# A minibinder on the surface of bS18-alanine N-acetyltransferase

The surface covered by this 82-residue minibinder belonged to a bacterial enzyme, ribosomal protein bS18-alanine N-acetyltransferase. It comprised one side of a charged helix, strands bearing aromatic, aliphatic and acidic side chains, and a loop rich in arginine and tyrosine. All structures and outcomes described here were model predictions, and none came from an experiment.

Target sequence: MEIRKMTEKDLDEVLEIEKVSFPSPWSRGLFERELSTPFSRSFVATRQGNPAVVAYLCFWLVDTEGHLLNLAVHPRHRGQKIGGGILGFGIDYCRREGVRLVTLEVRRSNSRALSLYRKFHFQPRGVRRRYYTDTGEDAIVMGLDLEGSGNSSKL

Starting binder sequence: GSQELFERVHDLALKVLETGTGVDELVKVAQEYARAEYGIDIPFDVLKEAVEEMIEANSENLNRFLIQLELFLKSVARKLNQ

Predicted starting complex, target first:
Amino acid sequence: MEIRKMTEKDLDEVLEIEKVSFPSPWSRGLFERELSTPFSRSFVATRQGNPAVVAYLCFWLVDTEGHLLNLAVHPRHRGQKIGGGILGFGIDYCRREGVRLVTLEVRRSNSRALSLYRKFHFQPRGVRRRYYTDTGEDAIVMGLDLEGSGNSSKL
Amino acid sequence: GSQELFERVHDLALKVLETGTGVDELVKVAQEYARAEYGIDIPFDVLKEAVEEMIEANSENLNRFLIQLELFLKSVARKLNQ
Repeated sequence: MEIRKMTEKDLDEVLEIEKVSFPSPWSRGLFERELSTPFSRSFVATRQGNPAVVAYLCFWLVDTEGHLLNLAVHPRHRGQKIGGGILGFGIDYCRREGVRLVTLEVRRSNSRALSLYRKFHFQPRGVRRRYYTDTGEDAIVMGLDLEGSGNSSKL
Repeated sequence: GSQELFERVHDLALKVLETGTGVDELVKVAQEYARAEYGIDIPFDVLKEAVEEMIEANSENLNRFLIQLELFLKSVARKLNQ
């Protein structure tokens, strides 16, 4: 699996995945805004030797905090290994950037995503009632405490 | 406490994004939320300027606005507590 920066050339494939992955998919314009937002980070995953996009990840970095906004895997490639691979990449990226906390929201009903985040040691931090206006569904707020890259205890 | 204030911020932000009105009330409730959740006092005019910028940047996505607001408040809290 190869992971690289998302570009505008990827957006047709990203949107195809987005439209089948979420009840309220992001627009092309919103993805374009992410690509031009200085604190935003967007990546795509491809299988080795195959240029087709199989997953993507969008998150923000502000000071020492990261926030995962979007993570999706192509339906035909769904499995915790691809989702885990790109999530692990994003966490390692955050750690190298000196991020100390990564947060996210996830639908209470999204048991697959909740299971993945628990495997990466995200812990529940709260609930946002009726956060998702399309369904009226609650969000679980989760957080992962990090040690910054190179922040060993040599002091 | 702060969960009720967040729900009020959510509802007021949705109304502002849909109607373009109510920014001052949103800012006042966000001030209360910042005090309750993060223990910080942000001047009204400072927070209003940030909120207006976030509204414009996130005009098509309420949750994106809420995330940006939270990150802003956390950043302010970290700087004030140093």

The binder's first helix lay along the target's Val127 to Tyr131. Its fourth helix crossed the target's Trp60, Val62, Glu65 and His67, and the loop leading into that helix met the target's Ser27, Leu30 and Arg33. A script chose the changes, and each mutant was built on the best design so far.

## Polar contacts across the binder's loop and helices

E60K, compared with the starting design, was predicted to reduce affinity sharply. The binder's Glu60 had hydrogen-bonded to the target's Ser27, rested against Leu30 and formed a salt bridge with Arg33. The lysine mutant could not be placed reliably, perhaps because lysine cannot accept a hydrogen bond and brought a positive charge to an already basic spot.

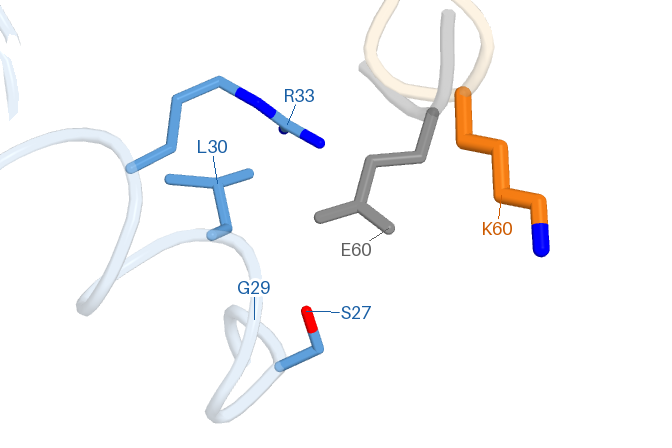
E60K laid onto the earlier pose near Ser27, Leu30 and Arg33, with the old side chain gray, the new one orange and target residues blue. Here and below, any dashes link polar atoms that lie close in one sampled model; the description keeps to bonds found in a majority of the models.

Put simply, R64H with E70Q made the modelled binder stick far less tightly. The binder's Arg64 had lain against the target's Trp60 and paired with Glu34, despite the like charge of nearby Arg33, while its Glu70 had paired with the target's Arg128. No trustworthy pose emerged. Largely neutral replacements would forfeit both salt bridges, although the blame could not be divided between them.

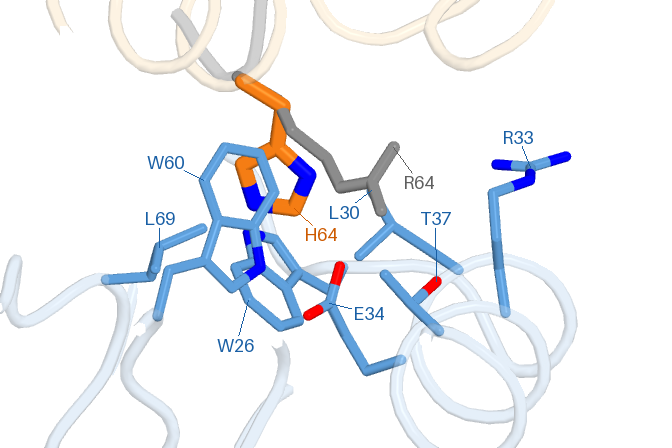
R64H laid onto the earlier pose among the target's Arg33, Glu34 and Trp60.

As long as Q3E was included, the binder was expected to underperform the best design so far by a wide margin. Its Gln3 had touched the target's Arg129 and hydrogen-bonded to the backbone of Val127. Glutamate lacks the amide's hydrogen-bond donor but might have suited the arginine, so these contacts did not readily explain why the complex became uncertain.

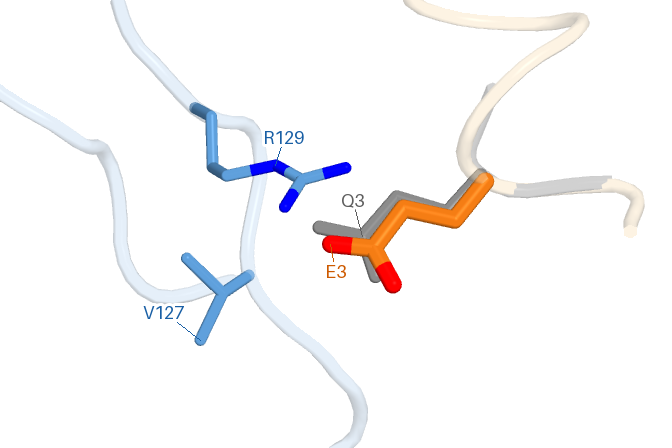
Q3E laid onto the earlier pose beside the target's Val127 and Arg129.

The model suggested that E7V with H10E left affinity much lower than before. The binder's Glu7 had formed a salt bridge with the target's Arg129, and its His10 had leaned on Tyr131 and hydrogen-bonded to that residue's backbone. Valine cannot pair with arginine, and glutamate offers a tyrosine ring little nonpolar surface. Either could have contributed to the lack of a dependable pose.

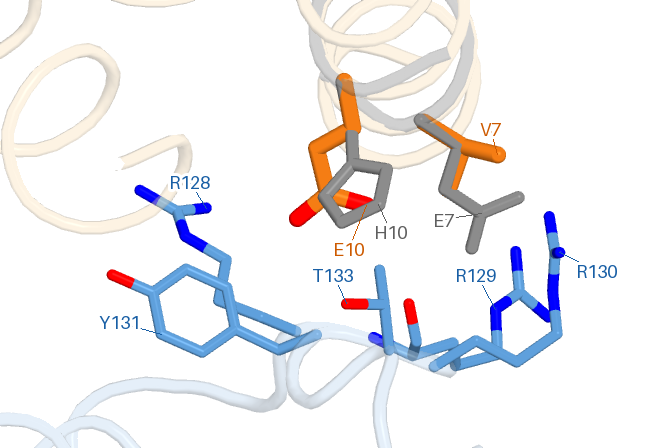
E7V and H10E laid onto the earlier pose along the target's Arg129, Arg130 and Tyr131.

N63L with K74P was predicted to reduce affinity severely relative to the best design so far. The binder's Asn63 had touched the target's Tyr131, and its Lys74 had paired with the target's Glu65. The mutant's position was unresolved. Proline would remove that charge and disturb the fourth helix, making it a plausible cause, but leucine was not tested separately.

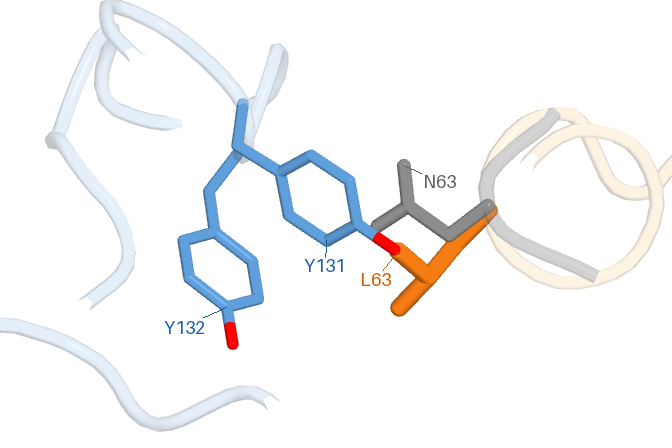
N63L laid onto the earlier pose next to the target's Tyr131 and Tyr132.

In short, R64E made the binder hold on far less tightly in the prediction, with no convincing placement. An acid at binder position 64 might have complemented the target's Arg33, but it would also face Glu34, the former salt-bridge partner. The result suggested that arginine's pairing with Glu34 and its reach to the target's Trp60 outweighed the repulsion from Arg33.

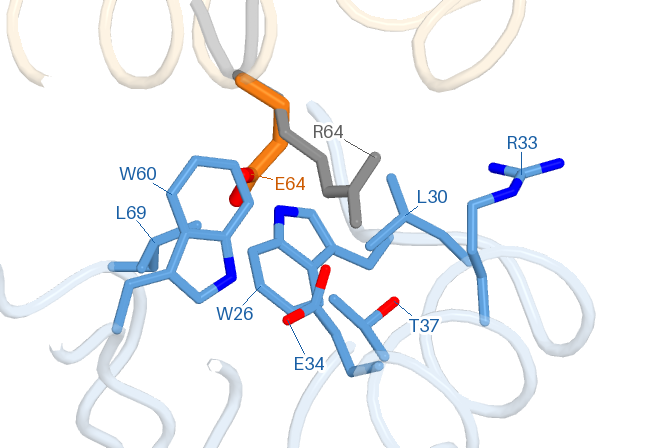
R64E laid onto the earlier pose near the target's Arg33, Glu34 and Trp60.

## The target's Trp26 to Leu30 and the fourth helix

With N61D included, the binder was expected to outbind the best design so far. Asn61, in the binder's loop, had rested against the target's Leu30. Aspartate kept that contact and added a hydrogen bond to the target's Trp26, although the binder's Gln3 lost its bond to Val127. A carboxylate is a strong acceptor, which may have suited this site. N61D was carried forward.

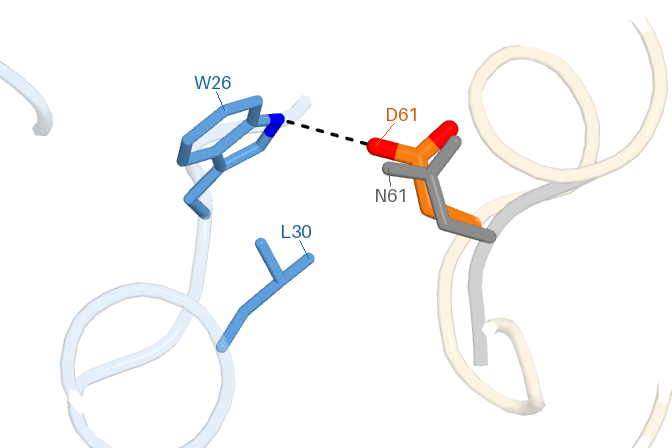
N61D beside the target's Trp26 and Leu30.

The model suggested that E60F with L62Q left affinity far below that of the N61D design. The binder's Glu60 had still been hydrogen-bonded to the target's Ser27, whereas its Leu62 had only grazed Thr133. The new complex was poorly defined. Phenylalanine could not supply the hydrogen bond, and glutamine may have unsettled the binder's own helix, but their effects were inseparable.

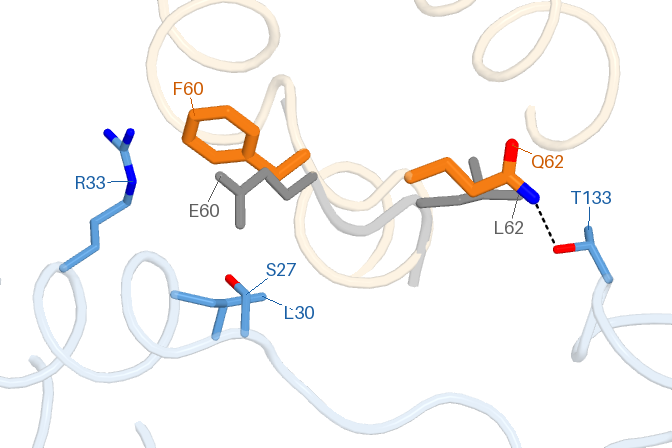
E60F and L62Q with the target's Ser27, Leu30, Arg33 and Thr133.

R64Q with K74R, compared with the best design so far, was predicted to reduce affinity greatly. The binder's Arg64 had spanned the target's Leu30 and Trp60 while pairing with Glu34, and its Lys74 had paired with Glu65. No reliable pose remained. Arginine preserved the charge at position 74, so suspicion fell on glutamine, in line with the other replacements of Arg64.

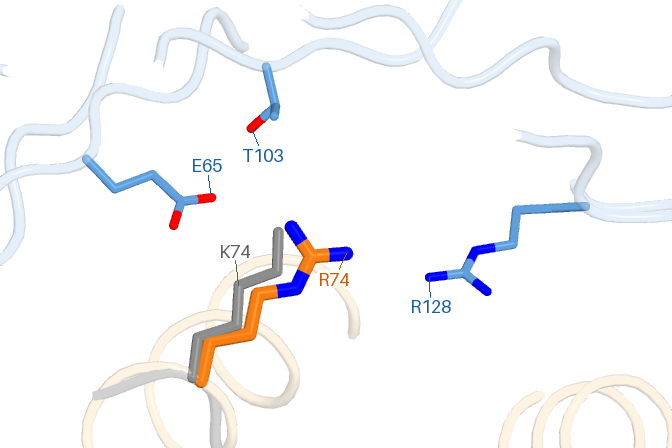
K74R laid onto the earlier pose near the target's Glu65, Thr103 and Arg128.

## The rim and the strand face

Put plainly, L14E made the modelled binder stick less tightly. Both leucine and glutamate at this first-helix position merely brushed the target's Thr133. Elsewhere, the binder's Leu71 gained contact with the target's His67, and its Arg78 gained a hydrogen bond to Thr64. These contacts did not explain the decline, which may have reflected poorer packing within the binder.

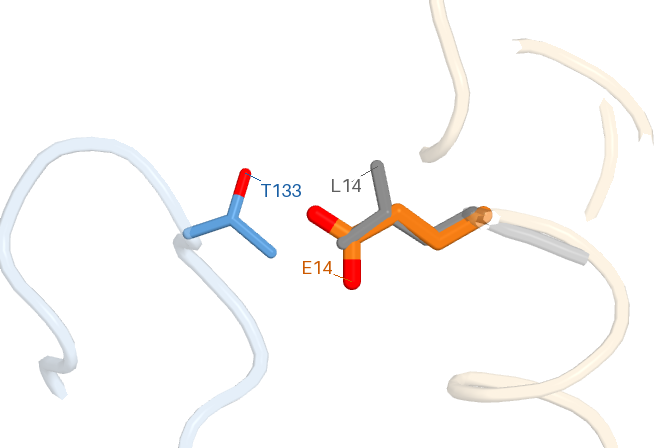
L14E near the target's Thr133.

As long as L71K and S75H were included, the binder was expected to fall well behind the best design so far. Its Leu71 had nestled against the target's Trp60, Val62 and Glu65. Lysine kept Val62, formed a salt bridge with Glu65 and hydrogen-bonded to His67, but lost Trp60. Histidine at binder position 75 retained serine's hydrogen bond to the target's Asp63 and also pressed against that residue.

Meanwhile, the binder's Arg64 lost contact with Leu30, and its Lys74 lay less closely against Glu65. The new polar bonds apparently could not repay the lost nonpolar packing, though the bulkier histidine may have shared the blame.

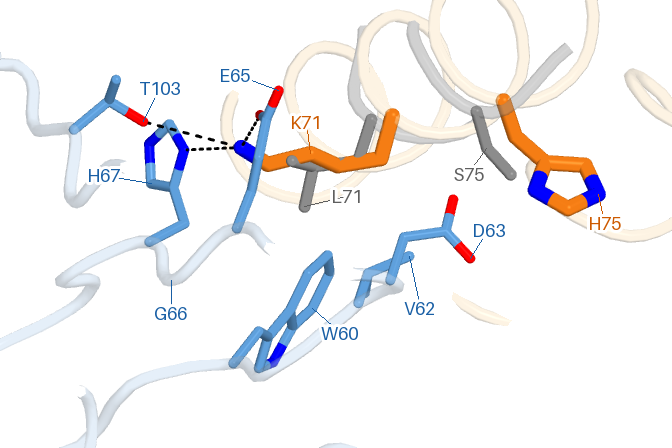
L71K and S75H against the target's Trp60, Val62, Asp63, Glu65 and His67.

The model suggested that K79Y left affinity about where it was. The binder's Lys79 had only skimmed the target's Asp63, and tyrosine found no lasting partner, as might be expected at the rim. The bond from the binder's Gln3 to the Val127 backbone returned without evident benefit. The change was not kept.

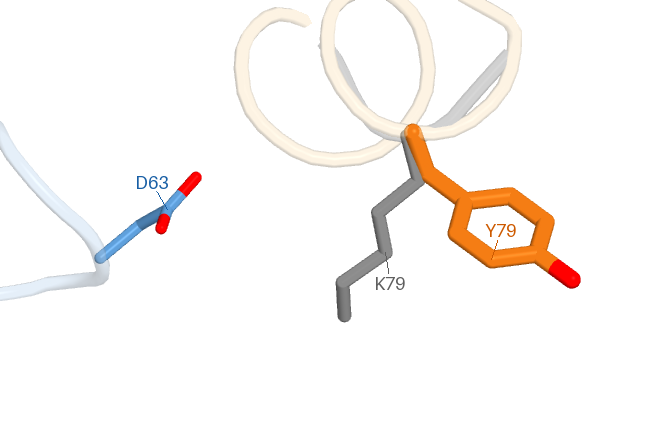
K79Y near the target's Asp63.

I67P was predicted to reduce affinity drastically against the best design so far. The binder's Ile67 had fitted against the rings of the target's Trp60 and His67. Proline offers less nonpolar reach and cannot donate the backbone hydrogen bond that a helix needs. Either defect could explain why no credible complex was found.

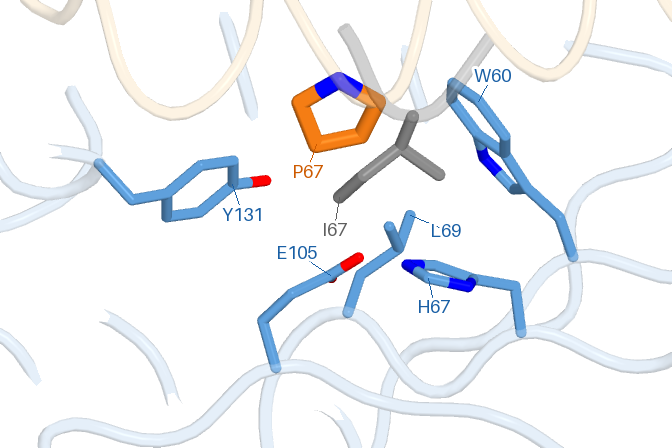
I67P facing the target's Trp60 and His67.

## The target's Arg128 to Tyr131 and neighbouring contacts

Simply put, E7K made the binder stick less tightly in the model. Lysine at binder position 7 still lay against the target's Arg129, but glutamate's salt bridge was gone. Since the contact survived and valine had also been part of a weaker mutant, the negative charge seemed to be what this position contributed.

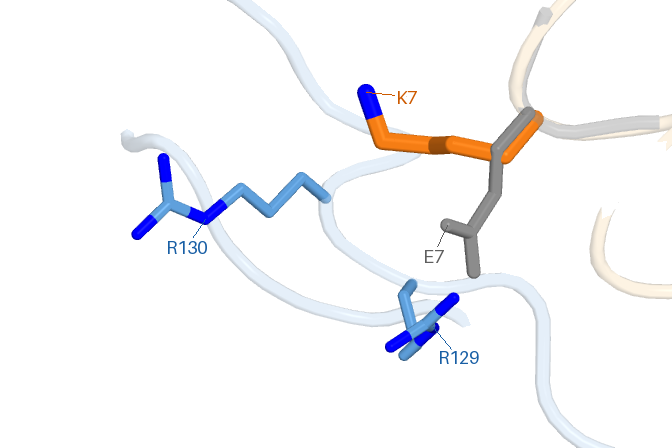
E7K beside the target's Arg129 and Arg130.

With N63Q and Q68M included, the binder was expected to track the best design so far closely. The longer glutamine at binder position 63 kept asparagine's contact with the target's Tyr131 and also hydrogen-bonded to its backbone. Methionine at position 68 kept the contact with the target's Trp60 and reached Phe39. However, the binder's Asp61 lost its bond to Trp26, so gains and losses may have cancelled. The pair was not carried forward.

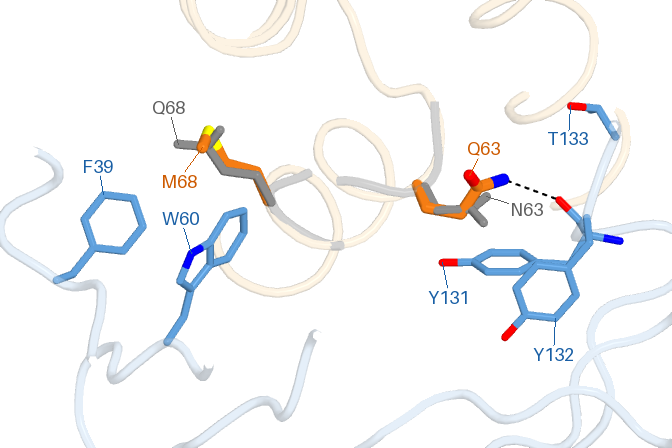
N63Q and Q68M with the target's Phe39, Trp60 and Tyr131.

The model suggested that E60D with E70Y left affinity much lower than before, and it could not settle on a pose. The binder's Glu60 had bonded to the target's Ser27, and its Glu70 to Arg128. Aspartate kept the charge but may have been too short, while tyrosine could not form a salt bridge. Neither effect was isolated.

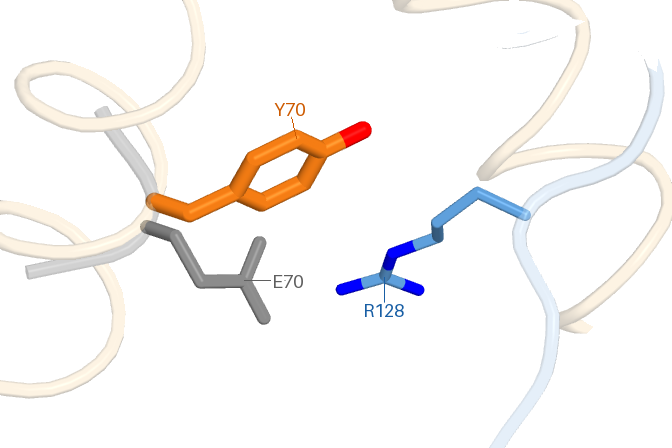
E70Y laid onto the earlier pose beside the target's Arg128.

H10M with N63Q, compared with the best design so far, was predicted to enhance affinity. Methionine at binder position 10 gave up histidine's hydrogen bond to the target's Tyr131 backbone but lay against both Arg130 and Tyr131. The binder's Gln63 again touched Tyr131 and bonded to its backbone. The changes may have been complementary, one extending the packing as the other supplied the hydrogen bond, but neither was tested alone. Both were kept.

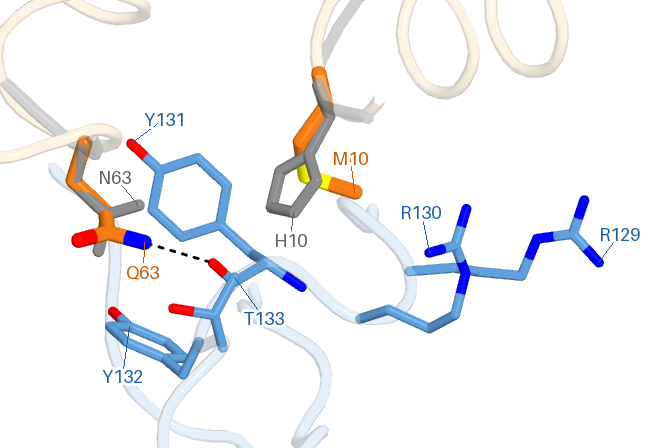
H10M and N63Q around the target's Arg130 and Tyr131.

## The interface as a whole

The best design overall carried H10M, N61D and N63Q. It was predicted to bind far better than the starting design, with a confidently modelled interface.

Final binder sequence: GSQELFERVMDLALKVLETGTGVDELVKVAQEYARAEYGIDIPFDVLKEAVEEMIEANSEDLQRFLIQLELFLKSVARKLNQ

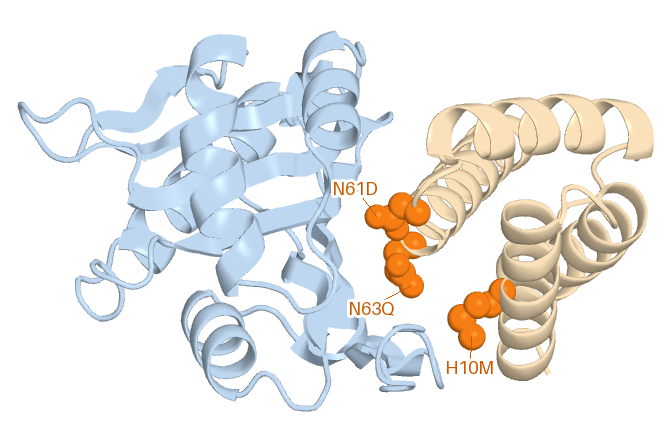
The final complex, with the target pale blue, the binder pale orange and the changed side chains as orange spheres.

The predictions favored a nonpolar centre bordered by matched charges. The binder's Ile67 and Leu71 covered the patch around the target's Trp60, while its Phe6, Met10, Gln63 and Leu66 gathered around Tyr131. A flexible nonpolar chain at position 10 was favored in combination with an amide at 63 long enough to reach the target's backbone.

Around this centre, the predictions favored binder acids facing the target's basic loop: Glu7 at Arg129, Glu70 at Arg128 and the untested Asp11 at Arg130. The binder's basic residues met the target's acids, with Arg64 at Glu34, Lys74 at Glu65 and the untested Arg78 at Asp63. The binder's loop did best with Glu60 bonded to the target's Ser27 and with Asp61 beside Leu30, although the bond to Trp26 did not persist in the final model.

The clearest changes to avoid were charge reversals at binder positions 7, 60 and 64, acids at 3 and 14, and proline in the fourth helix. Mutants that removed the acid at 70 or put a charge at 71 were also disfavored, though always alongside another change. Extra contacts alone did not ensure higher predicted affinity, which rose in designs that preserved the central packing and the surrounding charge pattern.